Interviewer: The target is a bacterial addiction module toxin of the Txe/YoeB family, and the starting design is a 75-residue minibinder.

Target sequence: MYFSKTALEGLKQLEKLNLINQARDLLELIQKDPFAQPPQYNKLVGNLDGFYSRRINIHHRLIYKVYEEEKKIKVLQL

Starting design: SPSLPEIGFQGLFLSALDLAGISPDEAQRISQRLGRESRSDRDFRRAAFRVIRRLARSGNPSVIAKYRSMRRYVQ

Backbone model:
């Protein structure tokens, strides 16, 4: 699992907001199975095929890309 | 290649729909419809912004905050 610079900065903000444990639980779930349900996820649209979003809480969303052929996951935003 | 601003915008849009009480399934249907109807990323951003602007009329402070965050992407 790989993190963009923006995602790493978002992790620091989530720590300040006391959301780091929720983010970690969600990242572990995504690592095991990026399509696991529950919890529900959204697919991004338009030219964003392969991008997904999951709720950390009602105010904060995680955005990630799944590279199915390489079996890689990149976290773009938290 | 998708751009970070477009990724960020769709995240804000999904958050705004959540805060407005729209279910994940309905949010997906709205997003897909707007994606199909839009001829460009800009058309999508404008259409999505109009949806959130309408929902912000309820006065929910969290929806209004997302509306304000989305506004810079359509100007």
């Amino acid at each position: 699992m790989y993190f963009s610079k923006t995602a790493l900065e978002g992790l620091k903000q989530l720590e300040k907001l006391n959301l780091i444990n929720q983010a970690r639980d969600l990242l572990e779930l995504i690592q095991k199975d990026p399509f696991a349900q529950p919890p529900q996820y959204n697919k991004l649209v338009g030219n964003l095929d392969g991008f997904y979003s999951r709720r950390i809480n009602i105010h904060h969303r995680l955005i990630y890309k799944v590279y199915e052929e390489e079996k890689k996951i990149k976290v773009l935003q938290l | 290649s998708p751009s970070l601003p477009e990724i960020g915008f769709q995240g804000l849009f999904l958050s705004a729909l959540d805060l407005a009480g729209i279910s994940p399934d309905e949010a997906q249907r709205i997003s897909q419809r707007l994606g199909r109807e839009s001829r460009s990323d800009r058309d999508f951003r404008r259409a999505a912004f109009r949806v959130i602007r309408r929902l912000a009329r309820s006065g929910n402070p969290s929806v209004i905050a997302k509306y304000r965050s989305m506004r810079r992407y359509v100007q």

How do they fit together?

Designer: The structures and binding effects here are all predictions, not measurements, and may be mistaken. On the binder's first helix, Ile7 lies against a hydrophobic patch of target Leu48, Phe51 and Ile63, while Asp18 pairs with target Arg55 and Arg61. The second helix follows the target loop from Gln40 to Lys43. The third places Phe44 against target Val45, and Lys66 on the fourth hydrogen-bonds to the backbone of target His59.

Interviewer: What does Gly35→Phe do in the binder's second helix, where the glycine only grazes target Val45?

Designer: It ranks far worse than the start, and no reliable binding pose emerges. There may be too little room for an aromatic ring.

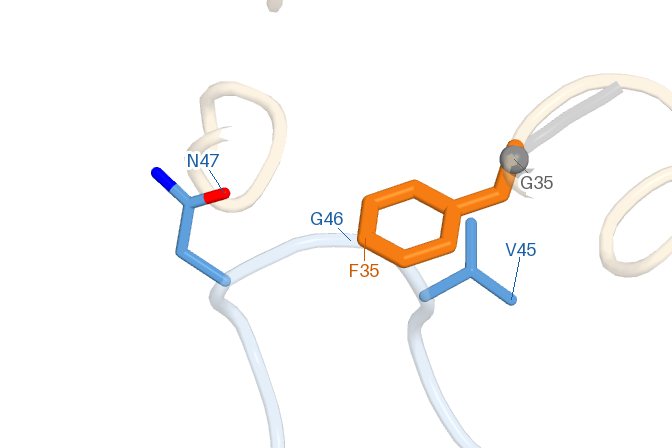
Gly35→Phe overlaid on the earlier pose near target Val45, Gly46 and Asn47, with the old residue gray, the new one orange and target residues blue. Throughout, dashed lines are the polar contacts of just the one model drawn; only those that persist from model to model count as bonds in the text.

Interviewer: Besides its two salt bridges, binder Asp18 rests against target Arg55 and Ile58. What about Asp18→Glu?

Designer: The calculation strongly disfavors it. Both salt bridges survive, but that packing goes, and binder Pro24 loses its packing against target Gln40, although binder Gln28 settles against target Asn42. Charge alone seems insufficient, and the extra methylene probably spoils the fit.

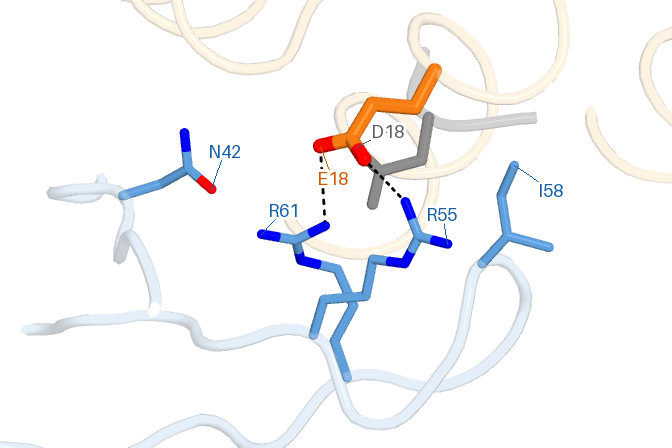
Asp18→Glu with target Asn42, Arg55, Ile58 and Arg61.

Interviewer: And Pro24→Val? This second-helix proline lies against target Gln40, and its backbone hydrogen-bonds to target Asn42.

Designer: That mutant comes out far behind in the prediction, without a dependable pose. Valine branches close to the backbone, which may be awkward near the start of this helix.

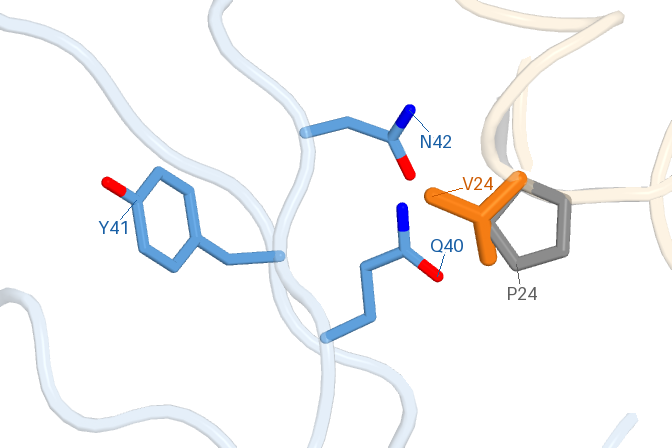
Pro24→Val overlaid on the earlier pose, with target Gln40, Tyr41 and Asn42.

Interviewer: How does Phe44→Tyr fare, at the third helix's contact with target Val45?

Designer: It is predicted to be severely damaging, and the binder cannot be placed with confidence. The only addition is a hydroxyl, which could be costly to bury in nonpolar surroundings.

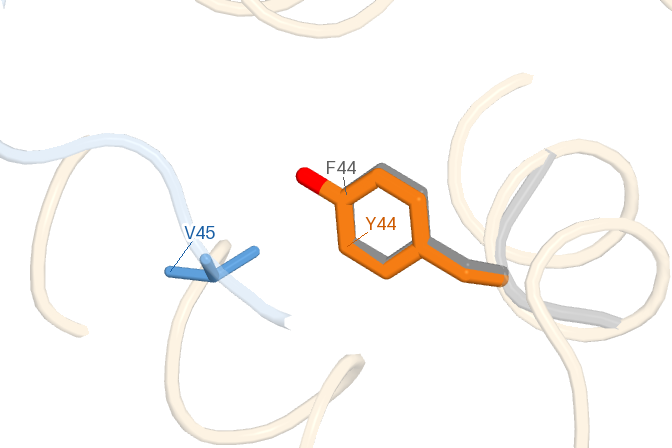
Phe44→Tyr overlaid on the earlier pose beside target Val45.

Interviewer: In the binder's first helix, Leu14 sits against target Asn42 and Arg61. What happens with Leu14→Lys?

Designer: It ranks much worse and yields no convincing pose. Lysine would put a positive charge beside target Arg61, so repulsion and lost hydrophobic packing are plausible causes.

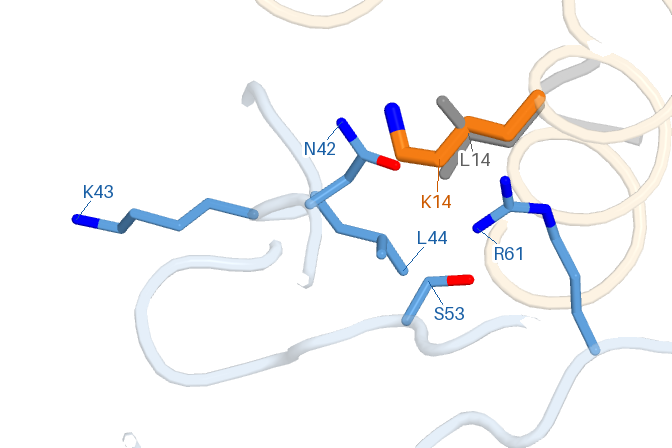
Leu14→Lys with target Asn42, Lys43, Leu44, Ser53 and Arg61.

Interviewer: Consider Asp18→Leu + Leu19→Ala + Asp41→Glu. Binder Asp18 engages the two target arginines, Leu19 leans on target Ile58, and Asp41, in the third helix, brushes target Asn47.

Designer: The combination is predicted to be highly deleterious, and its placement is uncertain. Losing the salt bridges and trimming a hydrophobic contact could both matter, but no single replacement can be blamed.

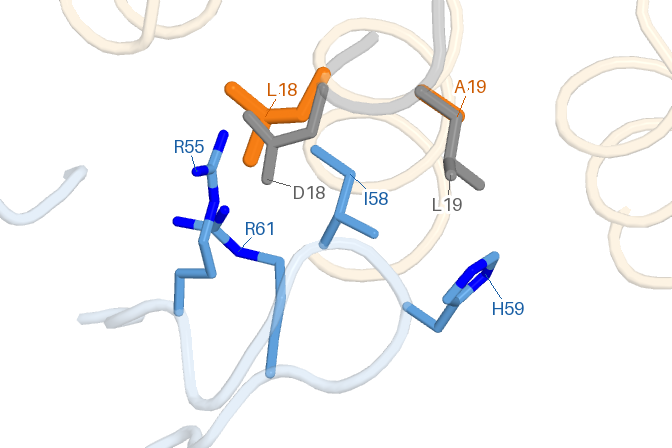
Asp18→Leu + Leu19→Ala overlaid on the earlier pose, with target Arg55, Ile58, His59 and Arg61.

Interviewer: What of Ala27→Leu, where the second-helix alanine just reaches target Asn42?

Designer: It falls far behind in the prediction, with no trustworthy pose. Leucine may crowd the place where this helix approaches the target loop.

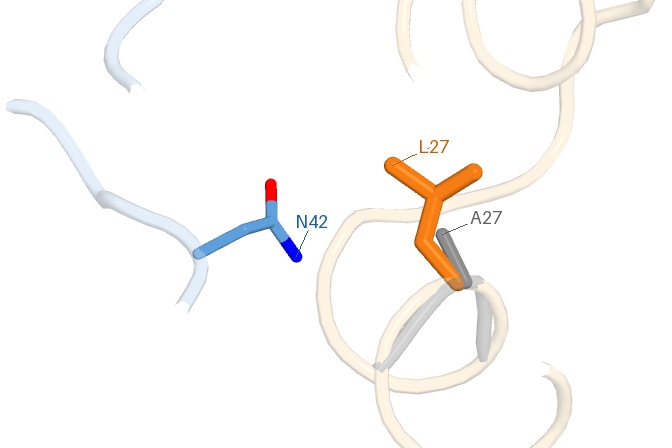
Ala27→Leu overlaid on the earlier pose beside target Asn42.

Interviewer: Gln10, in the binder's first helix, contacts target Leu44 and Leu48 and hydrogen-bonds to the backbone of target Val45. What does Gln10→Arg do?

Designer: It is heavily disfavored by the calculation, which finds no clear arrangement for the pair. Arginine can donate hydrogen bonds too, but its length and charge probably suit this spot between leucines poorly.

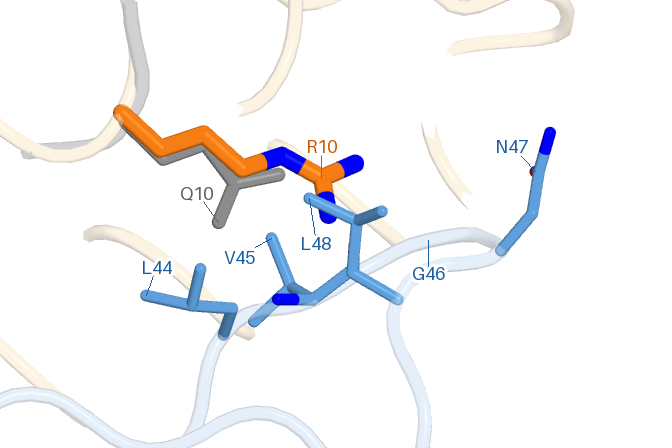
Gln10→Arg overlaid on the earlier pose, with the target loop from Leu44 to Leu48.

Interviewer: Its neighbor Gly11 makes only faint contact with target Arg61 and Ile63. And Gly11→Leu?

Designer: That ranks far worse. The leucine merely skims target Ser53, Arg61 and Gln77. Binder Glu6 gains a hydrogen bond and packing with target Asn47, but binder Ile7 leaves target Phe51, and binder Lys66 loses its bond to target His59. The bulk seems to disturb the seating while adding little contact of its own.

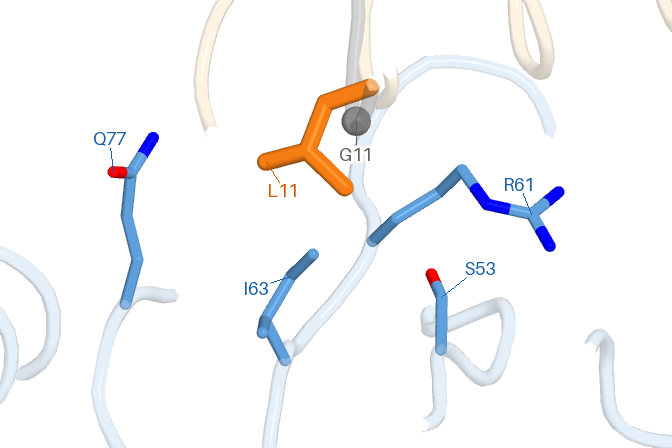
Gly11→Leu with target Ser53, Arg61, Ile63 and Gln77.

Interviewer: What about Asp18→Ala alone, at the binder's contact with target Arg55, Ile58 and Arg61?

Designer: It is predicted to be very damaging. The pose shifts, leaving the alanine in marginal contact with target Ile63 and Gln77. Binder Asp25, Gln28 and Lys66 lose their hydrogen bonds to target Gln40, Asn42 and His59, respectively. This suggests that the aspartate helps position the whole binder.

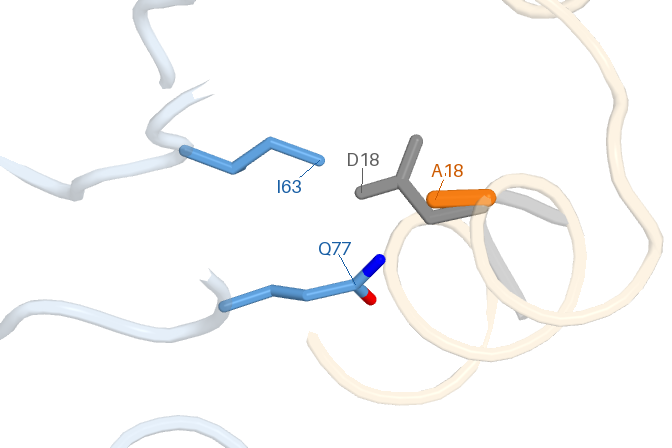
Asp18→Ala with the old binder overlaid on the new pose, near target Ile63 and Gln77.

Interviewer: Gly8, in the binder's first helix, hydrogen-bonds through its backbone to target Gln77. How does Gly8→Ser compare with the start?

Designer: It comes out ahead in the prediction and becomes the working design. The bond to target Gln77 now comes from the serine side chain. A small hydroxyl may reach that amide more comfortably, and serine is also less flexible than glycine in a helix.

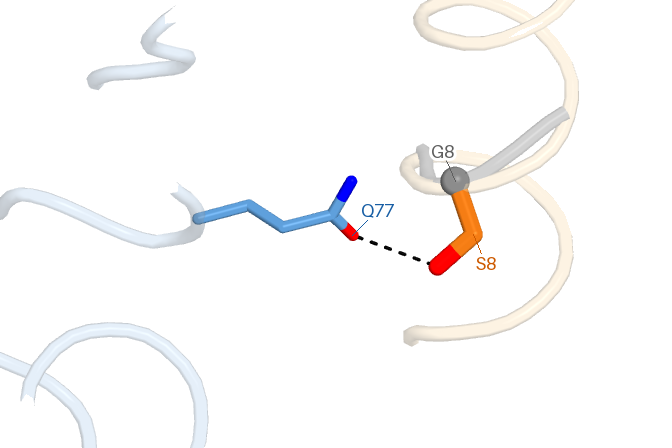
Gly8→Ser beside target Gln77.

Interviewer: On that background, what does Pro24→Ser do where the binder meets target Gln40 and Asn42?

Designer: The calculation favors it, so it joins Ser8 in the working design. Serine keeps the proline's packing and backbone bond and adds a side-chain hydrogen bond to target Asn42. That addition probably explains the gain, despite the loss of a bond that binder Asp41 makes to target Asn47 in the preceding design.

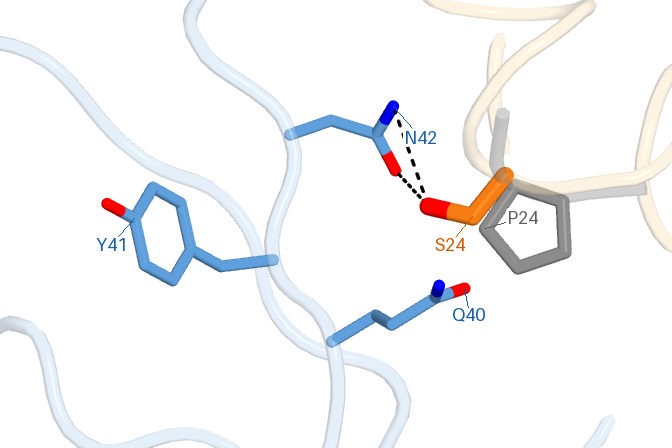
Pro24→Ser with target Gln40, Tyr41 and Asn42.

Interviewer: Take Asp18→Ser + Ser24→Gln + Gln28→Asn. In the working design, Asp18 lies against target Arg55 and Ile58 and forms a salt bridge with target Arg61. Binder Ser24 holds target Gln40 and Asn42, while binder Gln28 rests on target Lys43 and bonds to its backbone.

Designer: This mutant ranks far worse. Binder Ser18 hydrogen-bonds to target Arg55. Binder Gln24 touches target Gln40 and Arg55 but keeps only the backbone bond to target Asn42. Binder Asn28 contacts and bonds to that asparagine, and also bonds to the backbone of target Tyr41 and Lys43. These bonds may not make up for the lost salt bridge and the hydroxyl at position 24, though the effects cannot be separated.

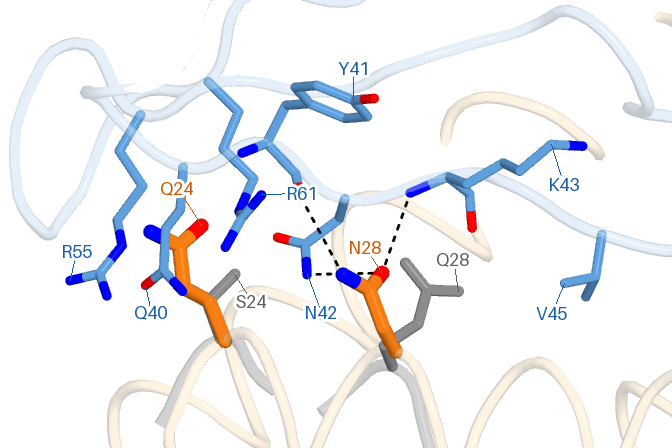
Ser24→Gln + Gln28→Asn with target Gln40 through Lys43, Val45, Arg55 and Arg61.

Interviewer: Leu19, in the binder's first helix, now lies against target Ile58 and His59. What about Leu19→His?

Designer: It is predicted to be strongly deleterious, so the working design keeps leucine. No reliable pose emerges, leaving no contacts to explain why histidine fares so poorly in this sequence.

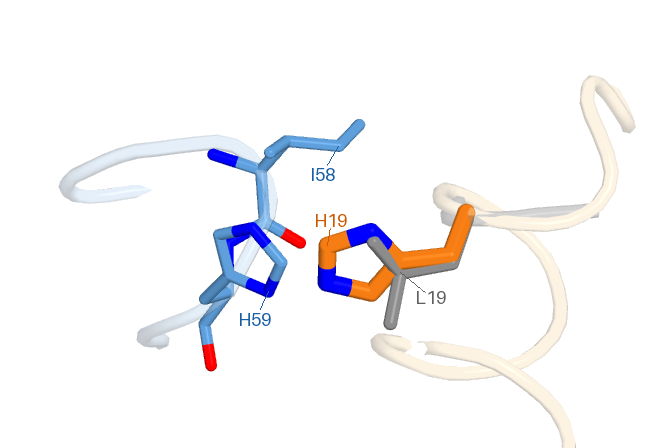
Leu19→His overlaid on the earlier pose, with target Ile58 and His59.

Interviewer: And Ser8→Glu + Leu19→His + Gln32→Asp? Binder Ser8 bonds to target Gln77, Leu19 has those same two neighbors, and Gln32, in the second helix, grazes target Val45.

Designer: Together they are predicted to be advantageous, and all three enter the working design. Binder His19 rests on target Ile58 and hydrogen-bonds to its backbone, while binder Asp18 gives up its packing there. Binder Glu8 only brushes target Gln77, as binder Asp32 does target Val45. Since histidine alone ranks far worse, one or both acidic replacements apparently change how it is accommodated. Their sparse contacts do not show how.

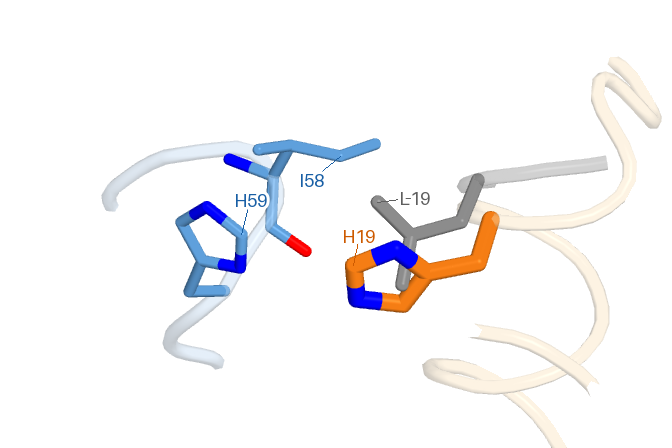
Leu19→His within the combined mutant, with target Ile58 and His59.

Interviewer: What does Leu14→Ile do at the binder's contact with target Asn42 and Arg61?

Designer: It comes out far behind the working design in the prediction. Isoleucine touches the same two residues, but binder Asp18 loses its packing against target Arg55, and binder Asp25 its bond to target Gln40. Branching nearer the backbone may nudge the neighboring contacts out of place.

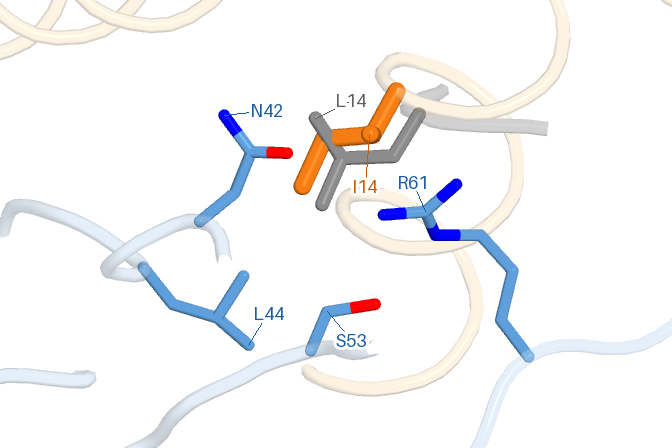
Leu14→Ile with target Asn42, Leu44, Ser53 and Arg61.

Interviewer: Which design ranks best overall?

Designer: The one carrying Gly8→Glu + Leu19→His + Pro24→Ser + Gln32→Asp. It ranks far better than the start, and its interface is predicted with confidence.

Final design: SPSLPEIEFQGLFLSALDHAGISSDEAQRISDRLGRESRSDRDFRRAAFRVIRRLARSGNPSVIAKYRSMRRYVQ

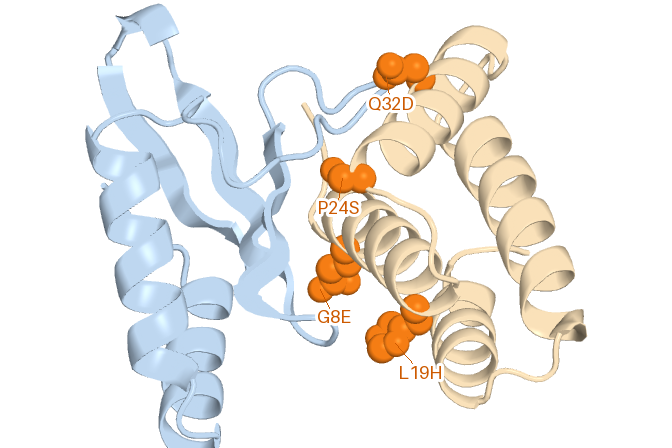
The whole final complex, with the target pale blue, the binder pale orange and side chains that differ from the start as orange spheres.

Interviewer: So what does this target want from a binder?

Designer: The predictions favor hydrophobic cover alongside closely fitted polar contacts. Binder Pro2 and Ile7 cover the patch around target Leu48 and Phe51, although no replacement tests them. Phenylalanine is preferred to tyrosine at binder position 44, against target Val45. Along the first helix, the calculation favors glutamine at 10 for the backbone of target Val45, leucine at 14 against target Asn42 and Arg61, and the short, acidic aspartate at 18 beside the target arginines.

On the second helix, it favors serine at 24, which bonds to target Asn42 through both backbone and side chain, with binder Asp25 and Gln28 holding the same loop. Histidine at binder position 19 can bond to the backbone of target Ile58, but is favored only in the mutant that also carries Glu8 and Asp32.

The predictions argue against bulky side chains at binder positions 11, 27 and 35, positive charge at 10 or 14, and branching near the backbone at 14 or 24. Even conservative replacements at 14, 18 and 44 are strongly disfavored, so exact shape appears to matter there as well as chemical class.